# Side-chain replacements in a minibinder against a MarR-family regulator

Target, a MarR-family DNA-binding transcriptional regulator from Alphaproteobacteria: MVPEERLIQWMEALEAYARDWDKVFEGHPHYFTQEYWYLFVGVVTSAWEGRSLTINAACQMMKTGSARTREDRLKKAVQDGYLLKVRSESDRRTTYVMPSEMLESKIRGHLERTYLRTAEAFLPHQKNGQA

Starting minibinder, 68 residues: QEYEEAREDFIWKFLLLRLAPFFKGDEPGYSPDAFYAEVERLSAPEAKRMFLDLLEEQGLSALAERFR

Computed backbone of the complex, before any changes:
């Protein structure tokens, strides 16, 4: 059974995670949604894994909304400079979705800050165990 | 006010959606997609209330007080 003190630390880490997202997109409340969290994190991590996402695959990262609604969310993110549509030369008519450098930097910072905060909270005596 | 509600909407729904599977995941008929859709329809105050109620149901009253 997990000790209650650990559960408190976990919930504080999750709260800090969520507050960090809102801080990253401060001033832009359009992006304070679970749908954009799924979209942006999904697109950035897919790019890190070397996976090319079609427009349809990127839209499938989102959990709710009609096809039109999901495409409109994607379009807004492209208009705001977070995502890029990139035409494949080898696949002719295929368009891929990539993160802009600005979005990649924001999501990397977000994930690194929250990862380090969480790791420090849960492994205070095991740091450098492998390093 | 609408800006502050948008901030709280993300925070409370994020917490709720990450916690609920740990407590509800063993229930027969639990559907993550259906639960997500239910939560997304909530207002921010409703999401906060559901989050706090979930903690109380699990006997985590001290944790619920921390987030009140």
């Amino acid at each position: 059974m997990v000790p209650e003190e650990r559960l408190i630390q976990w919930m504080e880490a999750l709260e800090a995670y969520a507050r960090d997202w809102d801080k990253v997109f401060e001033g832009h409340p359009h992006y304070f949604t679970q749908e954009y969290w799924y979209l942006f994190v999904g697109v950035v991590t897919s790019a890190w894994e070397g996976r090319s996402l079609t427009i349809n695959a990127a839209c499938q990262m989102m959990k709710t909304g009609s096809a039109r609604t999901r495409e409109d969310r994607l379009k807004k993110a492209v208009q705001d400079g977070y995502l890029l549509k990139v035409r494949s030369e080898s696949d002719r008519r295929t368009t891929y979705v990539m993160p802009s450098e600005m979005l990649e930097s924001k999501i990397r910072g977000h994930l690194e800050r929250t990862y380090l905060r969480t790791a420090e909270a849960f492994l205070p005596h095991q740091k450098n165990g492998q390093a | 006010q609408e800006y502050e509600e948008a901030r709280e909407d993300f925070i409370w729904k994020f917490l709720l959606l990450r916690l609920a599977p740990f407590f509800k995941g063993d229930e027969p008929g639990y559907s993550p997609d259906a639960f997500y859709a239910e939560v997304e329809r909530l207002s921010a105050p409703e999401a906060k209330r559901m989050f706090l109620d979930l903690l109380e149901e699990q006997g985590l009253s001290a944790l619920a007080e921390r987030f009140r």

The site was mostly helical. The binder's first helix ran from the target's Phe32 loop, past Trp37 and Ala18, to Met11. Its second helix lay near target Glu35 and Tyr38, and its last near target Ile8 and Glu12.

All structures and binding changes were computed by a predictive model, and none was measured. Each step modified the running best and was compared with it.

## Leu15Asn + Arg18Trp

Binder Leu15 packed against target Leu14 and Glu15, while Arg18 lay on target Trp37 and hydrogen-bonded to Gln34. Replacing both was predicted to destabilize the complex severely. No reliable binding geometry emerged. A polar amide on a hydrophobic patch and a rigid ring in place of a flexible side chain were both plausible causes.

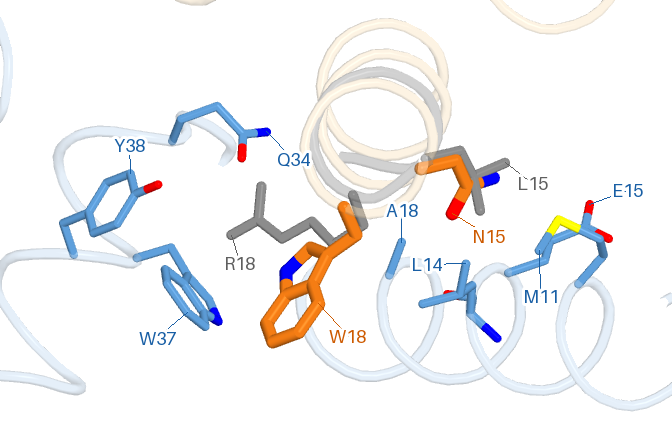
Leu15Asn and Arg18Trp near target Leu14, Glu15 and Trp37, with old side chains gray, new ones orange and target residues blue. Here and below, any dashes link polar atoms that lie close in one sampled model; only those that persist from model to model count as bonds in the text.

## Phe22Val + Tyr36Asp + Ala62Arg

Binder Phe22 and Ala62 had no persistent target contacts. Tyr36 hydrogen-bonded to target Glu35 and also touched Gln34, Tyr38, Lys63 and Thr64. Predicted affinity increased, and this variant became the running best.

Arg62 formed a salt bridge with target Glu5 and a backbone hydrogen bond to Glu4, plausibly suiting this acidic end of the helix. Asp36 hydrogen-bonded to target Tyr38 but sat near the like-charged Glu35, and Val22 stayed out of contact. Binder Glu40 gained a salt bridge with target Arg73, while Arg18 lost its bond to Gln34. The individual contributions were unresolved.

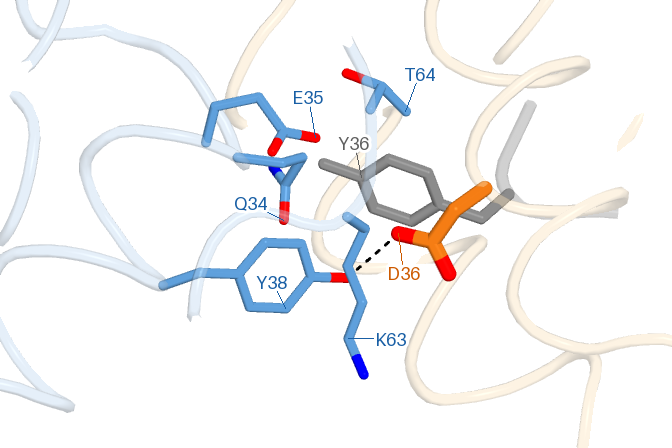
Tyr36Asp beside target Glu35, Tyr38 and Lys63.

## Phe10Asn + Arg18Ile

Binder Phe10 nestled among target Ala18, Trp21, Asp22, Phe32, Thr33, Gln34 and Trp37, and Arg18 rested on Trp37. The predicted effect was strongly negative, and the binder could not be placed with confidence. Asparagine probably filled the aromatic pocket poorly, though Ile18 may have shared the blame.

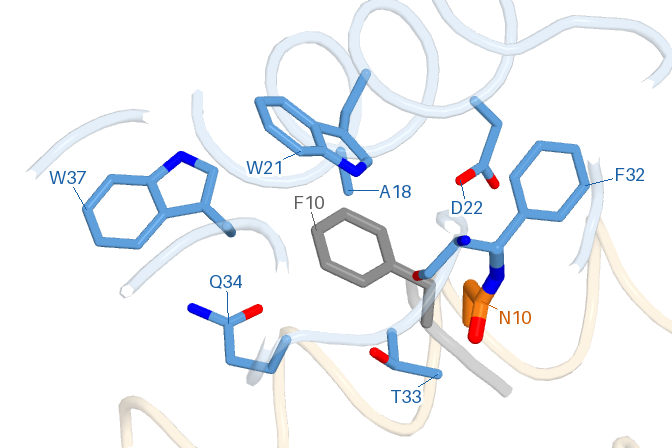
Phe10Asn among target Trp21, Phe32 and Trp37.

## Ala34Glu

Binder Ala34 made no lasting contact with the target. Predicted affinity was essentially unchanged, and the replacement was not kept. Glu34 also stayed clear of the target, so its charge presumably had little to act on.

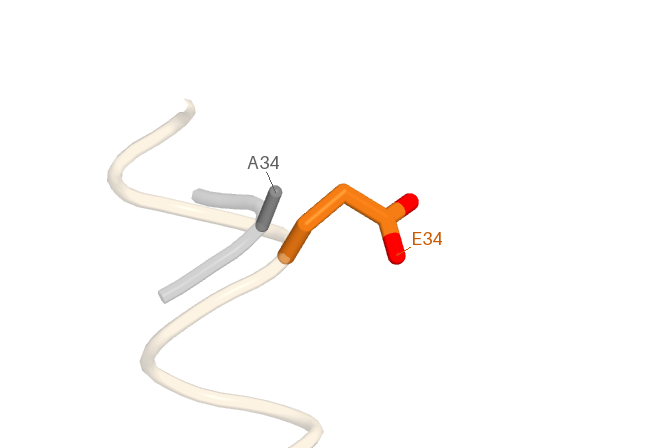
Ala34Glu, with no target residue close enough to be drawn.

## Arg18Trp

Binder Arg18, which packed against target Trp37, was now replaced alone. Predicted affinity decreased sharply. The new ring touched target Leu14 instead of Trp37. The position seemed to suit a long, flexible side chain with a polar tip, and this replacement could by itself have explained the first step's large predicted loss.

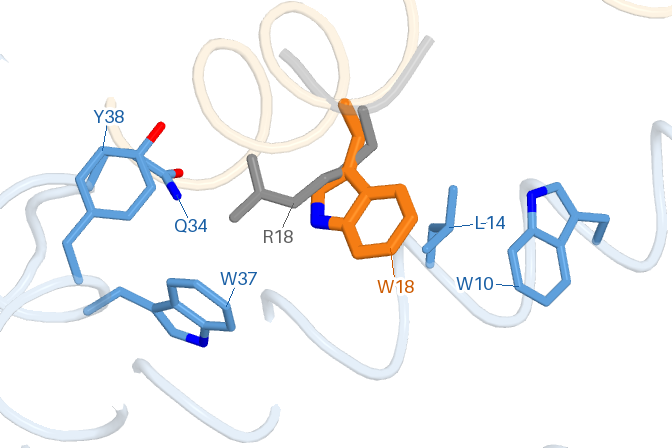
Arg18Trp near target Leu14, Trp37 and Tyr38.

## Asp9Ile + Phe10Leu + Leu60Tyr

Binder Asp9 grazed target Phe32, Phe10 occupied the aromatic pocket, and Leu60 touched target Glu4 and Leu7. Together the replacements were predicted to destabilize the complex greatly.

Leu10 reached only target Trp21, Asp22 and Phe32, losing Trp37 and Gln34 among others. Ile9 made no steady contact, and Tyr60 retained only Leu7. An underfilled pocket was a likely cause, although binder Arg18 and Arg62 also lost contacts.

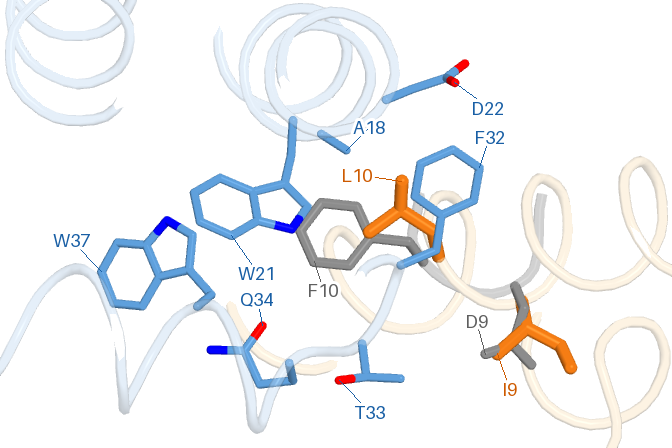
Phe10Leu and Asp9Ile near target Trp21, Phe32 and Trp37.

## Leu15Met + Leu17Arg

Binder Leu15 lay against target Met11, Leu14 and Glu15, and Leu17 against Gln34. The predicted effect was again strongly negative. Arg17 added a salt bridge with target Glu35, but Met15 lost Met11, and binder Phe14 lost Trp37. The new charge pair apparently could not offset looser hydrophobic packing.

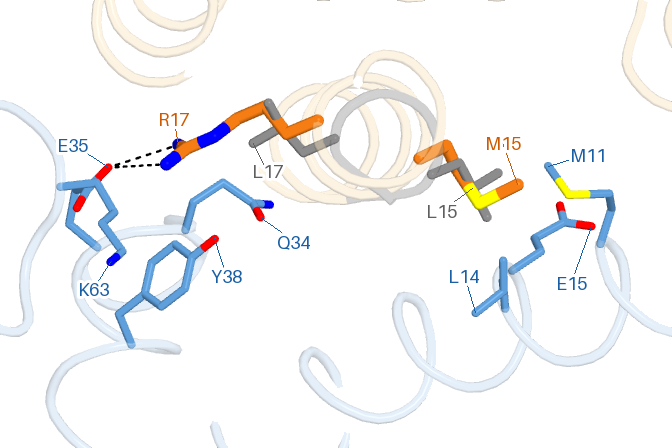
Leu15Met and Leu17Arg near target Met11, Leu14, Gln34 and Glu35.

## Ile11Val + Leu15Tyr + Arg66His

Binder Ile11 touched target Ala18 and Arg19, Leu15 covered Met11, Leu14 and Glu15, and Arg66 formed salt bridges with Glu12 and Glu15. Predicted affinity decreased steeply, leaving no dependable model of the complex. Tyrosine may have been too bulky, and a short, mostly neutral histidine was unlikely to preserve the salt bridges.

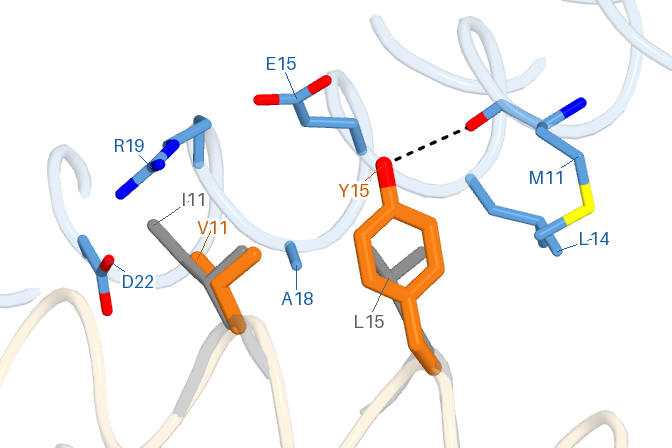
Leu15Tyr and Ile11Val near target Leu14, Glu15, Ala18 and Arg19.

## Tyr3His + Phe14Trp

Binder Tyr3 hydrogen-bonded to the backbone of target Gly27 and packed on Pro29 and Phe32. Phe14 met target Tyr17, Ala18, Gln34 and Trp37. The pair was predicted to destabilize the complex markedly.

His3 kept only Pro29. Trp14 retained its neighbors and added target Leu14, but binder Leu15 lost Met11 and Leu60 lost Glu4 and Leu7. The larger ring may have levered that end of the binder away.

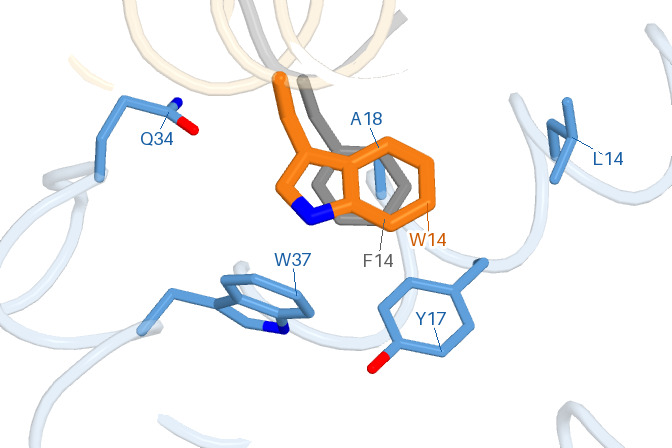
Phe14Trp among target Leu14, Tyr17, Ala18 and Trp37.

## Ile11Val + Leu63Ala

Binder Ile11 sat on target Ala18 and Arg19, and Leu63 on Leu7, Ile8 and Met11. Shortening both was predicted to stabilize the complex, and the variant became the running best.

Val11 kept the same partners, while Ala63 gave up Leu7. Binder Glu8 gained a salt bridge with target Arg19, and Arg18 hydrogen-bonded to Gln34 and Tyr38, although Leu15 and Phe51 lost Met11. Reduced bulk may have let the helices settle differently.

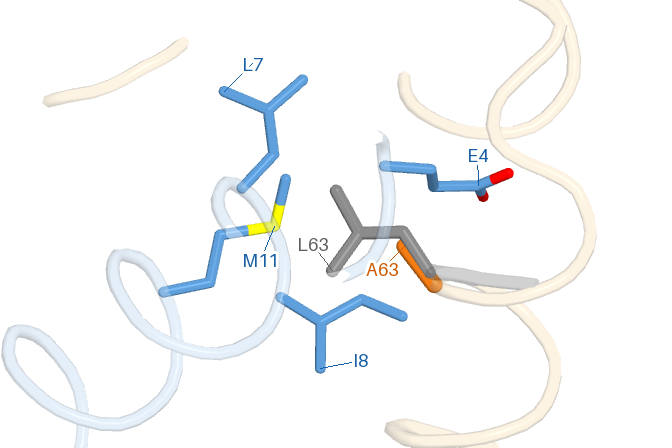
Leu63Ala beside target Glu4, Leu7, Ile8 and Met11.

## Tyr3Arg + Asp36Tyr

Binder Tyr3 contacted target Gly27, Pro29 and Phe32, and Asp36 contacted Tyr38 and Lys63. The predicted effect was neutral, so neither replacement was kept. Arg3 touched only Pro29. Tyr36 recovered its original contacts, but the salt bridge from binder Glu40 to target Arg73 disappeared. Gains and losses may have balanced.

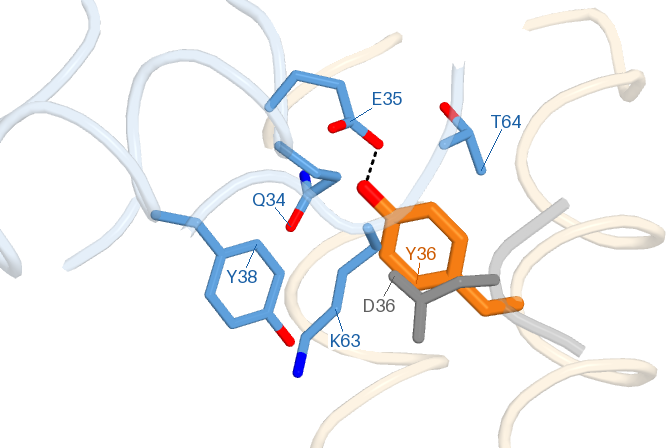
Asp36Tyr near target Gln34, Glu35, Tyr38 and Lys63.

## Leu15Arg + Leu55Ile

Binder Leu15 packed on target Leu14 and Glu15, and Leu55 on Met11. Predicted affinity decreased, and the running best stood.

Ile55 kept its contact. Arg15 hydrogen-bonded to the backbone of target Met11 and formed a salt bridge with Glu15, while binder Arg66 and Phe67 lost that glutamate. The new arginine seemed to take over a partner that was already engaged.

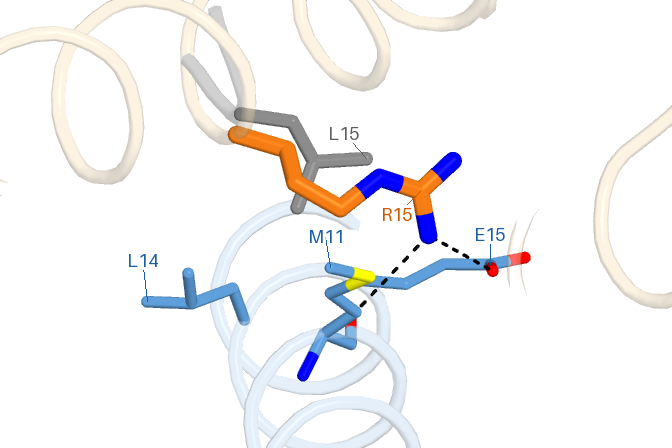
Leu15Arg against target Met11, Leu14 and Glu15.

## Asp36Tyr

Binder Asp36 hydrogen-bonded to target Tyr38 and lay close to Glu35. Restoring tyrosine alone left predicted affinity about level, and aspartate stayed. Tyr36 packed more broadly and hydrogen-bonded to Glu35, but binder Glu40 again lost target Arg73.

This suggested that the earlier predicted gain owed more to Ala62Arg or Phe22Val than to Tyr36Asp, and that Tyr3Arg had cost little.

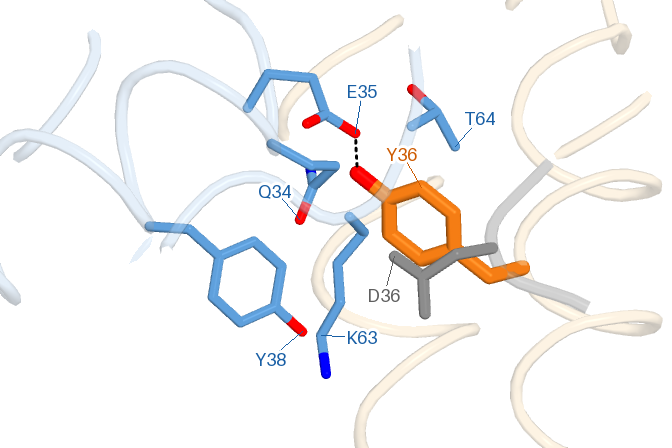
Asp36Tyr beside target Glu35, Tyr38, Lys63 and Thr64.

## Ala37Arg

Binder Ala37 only brushed target Thr64. The replacement was predicted neither to stabilize nor to destabilize the complex appreciably, and was dropped. Arg37 packed against Thr64 without finding a charged partner, which probably added little at the interface's edge.

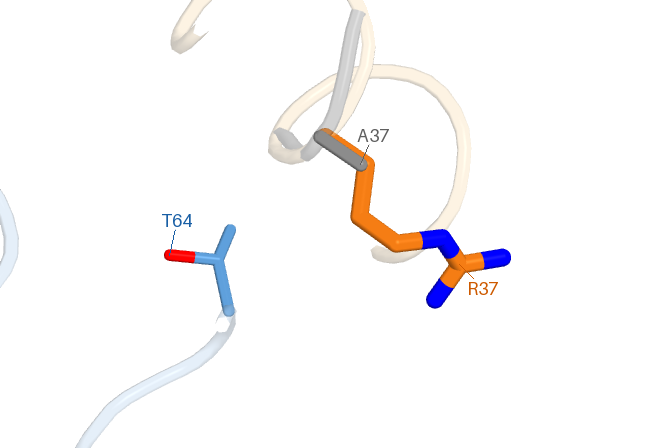
Ala37Arg next to target Thr64.

## Val11Ile

Binder Val11 contacted target Ala18 and Arg19. The predicted effect of restoring isoleucine was negligible, and valine was retained. Ile11 touched the same residues, although binder Glu8 lost its salt bridge with target Arg19. Because either branched side chain served, Leu63Ala was the likelier source of their joint predicted gain.

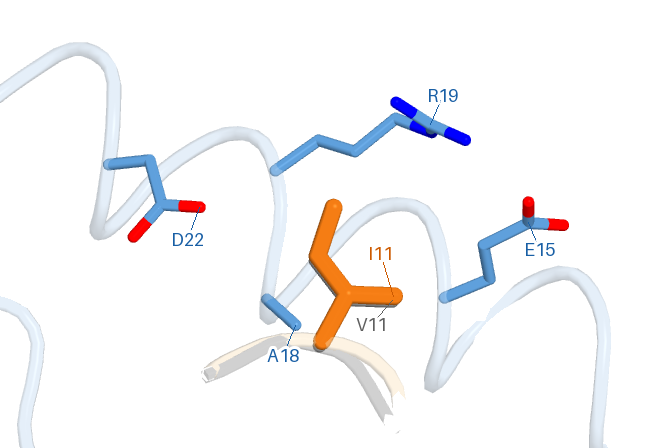
Val11Ile near target Ala18 and Arg19.

## Leu19Val

Binder Leu19 packed against target Met11 and Leu14. Predicted affinity increased with valine, making this the running best.

Val19 contacted target Trp10 and Met11. Binder Phe14 and Arg18 now reached target Leu14, and Val22 reached Trp10, while Ala63 lost Met11. The shorter side chain probably let the first helix sit closer to this hydrophobic surface.

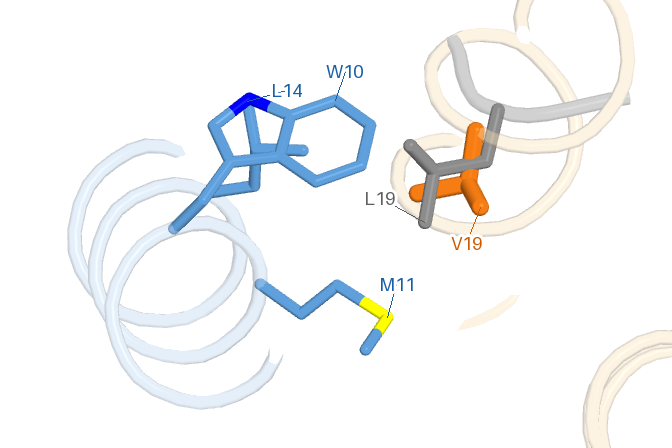
Leu19Val against target Trp10, Met11 and Leu14.

## Tyr3Phe

Binder Tyr3 packed on target Gly27, Pro29 and Phe32 and hydrogen-bonded to the Gly27 backbone. Removing its hydroxyl produced no clear change in predicted affinity, so tyrosine remained. Phe3 lost the hydrogen bond and the Phe32 contact, suggesting that these peripheral interactions mattered little.

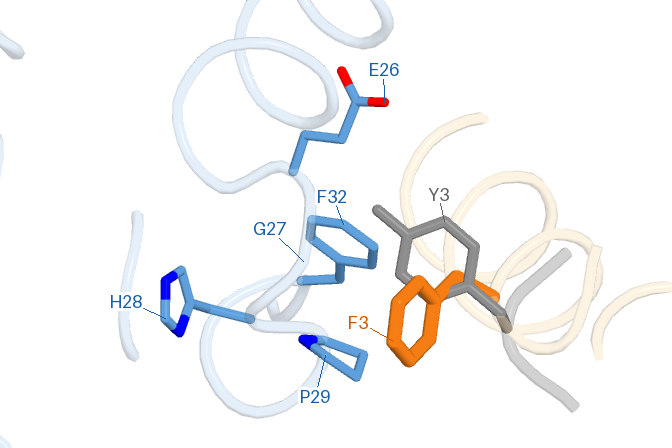
Tyr3Phe beside target Gly27, Pro29 and Phe32.

## Final design and the target's preferences

The overall best carried Ile11Val, Leu19Val, Phe22Val, Tyr36Asp, Ala62Arg and Leu63Ala. Its interface was modelled with confidence, and its predicted affinity was far above that of the start.

Final sequence: QEYEEAREDFVWKFLLLRVAPVFKGDEPGYSPDAFDAEVERLSAPEAKRMFLDLLEEQGLSRAAERFR

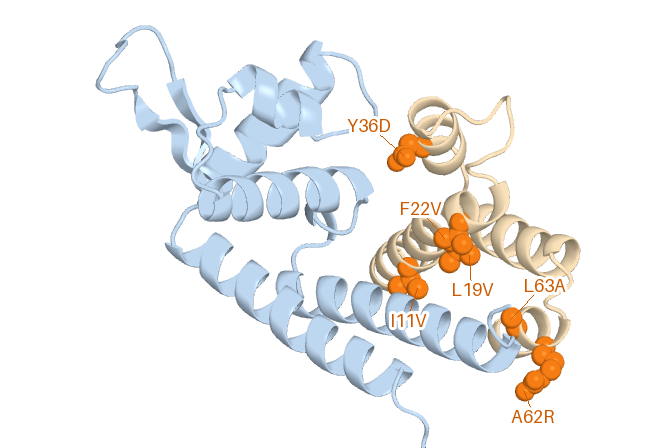
The final complex, with the target pale blue, the binder pale orange and side chains that differ from the start as orange spheres.

The predictions favored an interface carried by the binder's first helix: phenylalanine at 10 in the pocket of target Trp21, Phe32 and Trp37, phenylalanine at 14 against Tyr17 and Trp37, leucine at 15 on Leu14, and arginine at 18 near Tyr38. Every variant altering these positions lowered predicted affinity, though only Arg18Trp was tested alone.

Near target Trp10 and Met11, the predictions favored compact hydrophobic side chains, namely valine at binder position 19 and probably alanine at 63. Arginines at 62 and 66 complemented target Glu5 and Glu12, though neither was tested in isolation. Binder positions 3, 11, 34, 36 and 37 appeared more tolerant. The changes to avoid, on these predictions, were shrinking the ring at 10, adding bulk at 14, 15 or 18, and trading central hydrophobic packing for an extra salt bridge.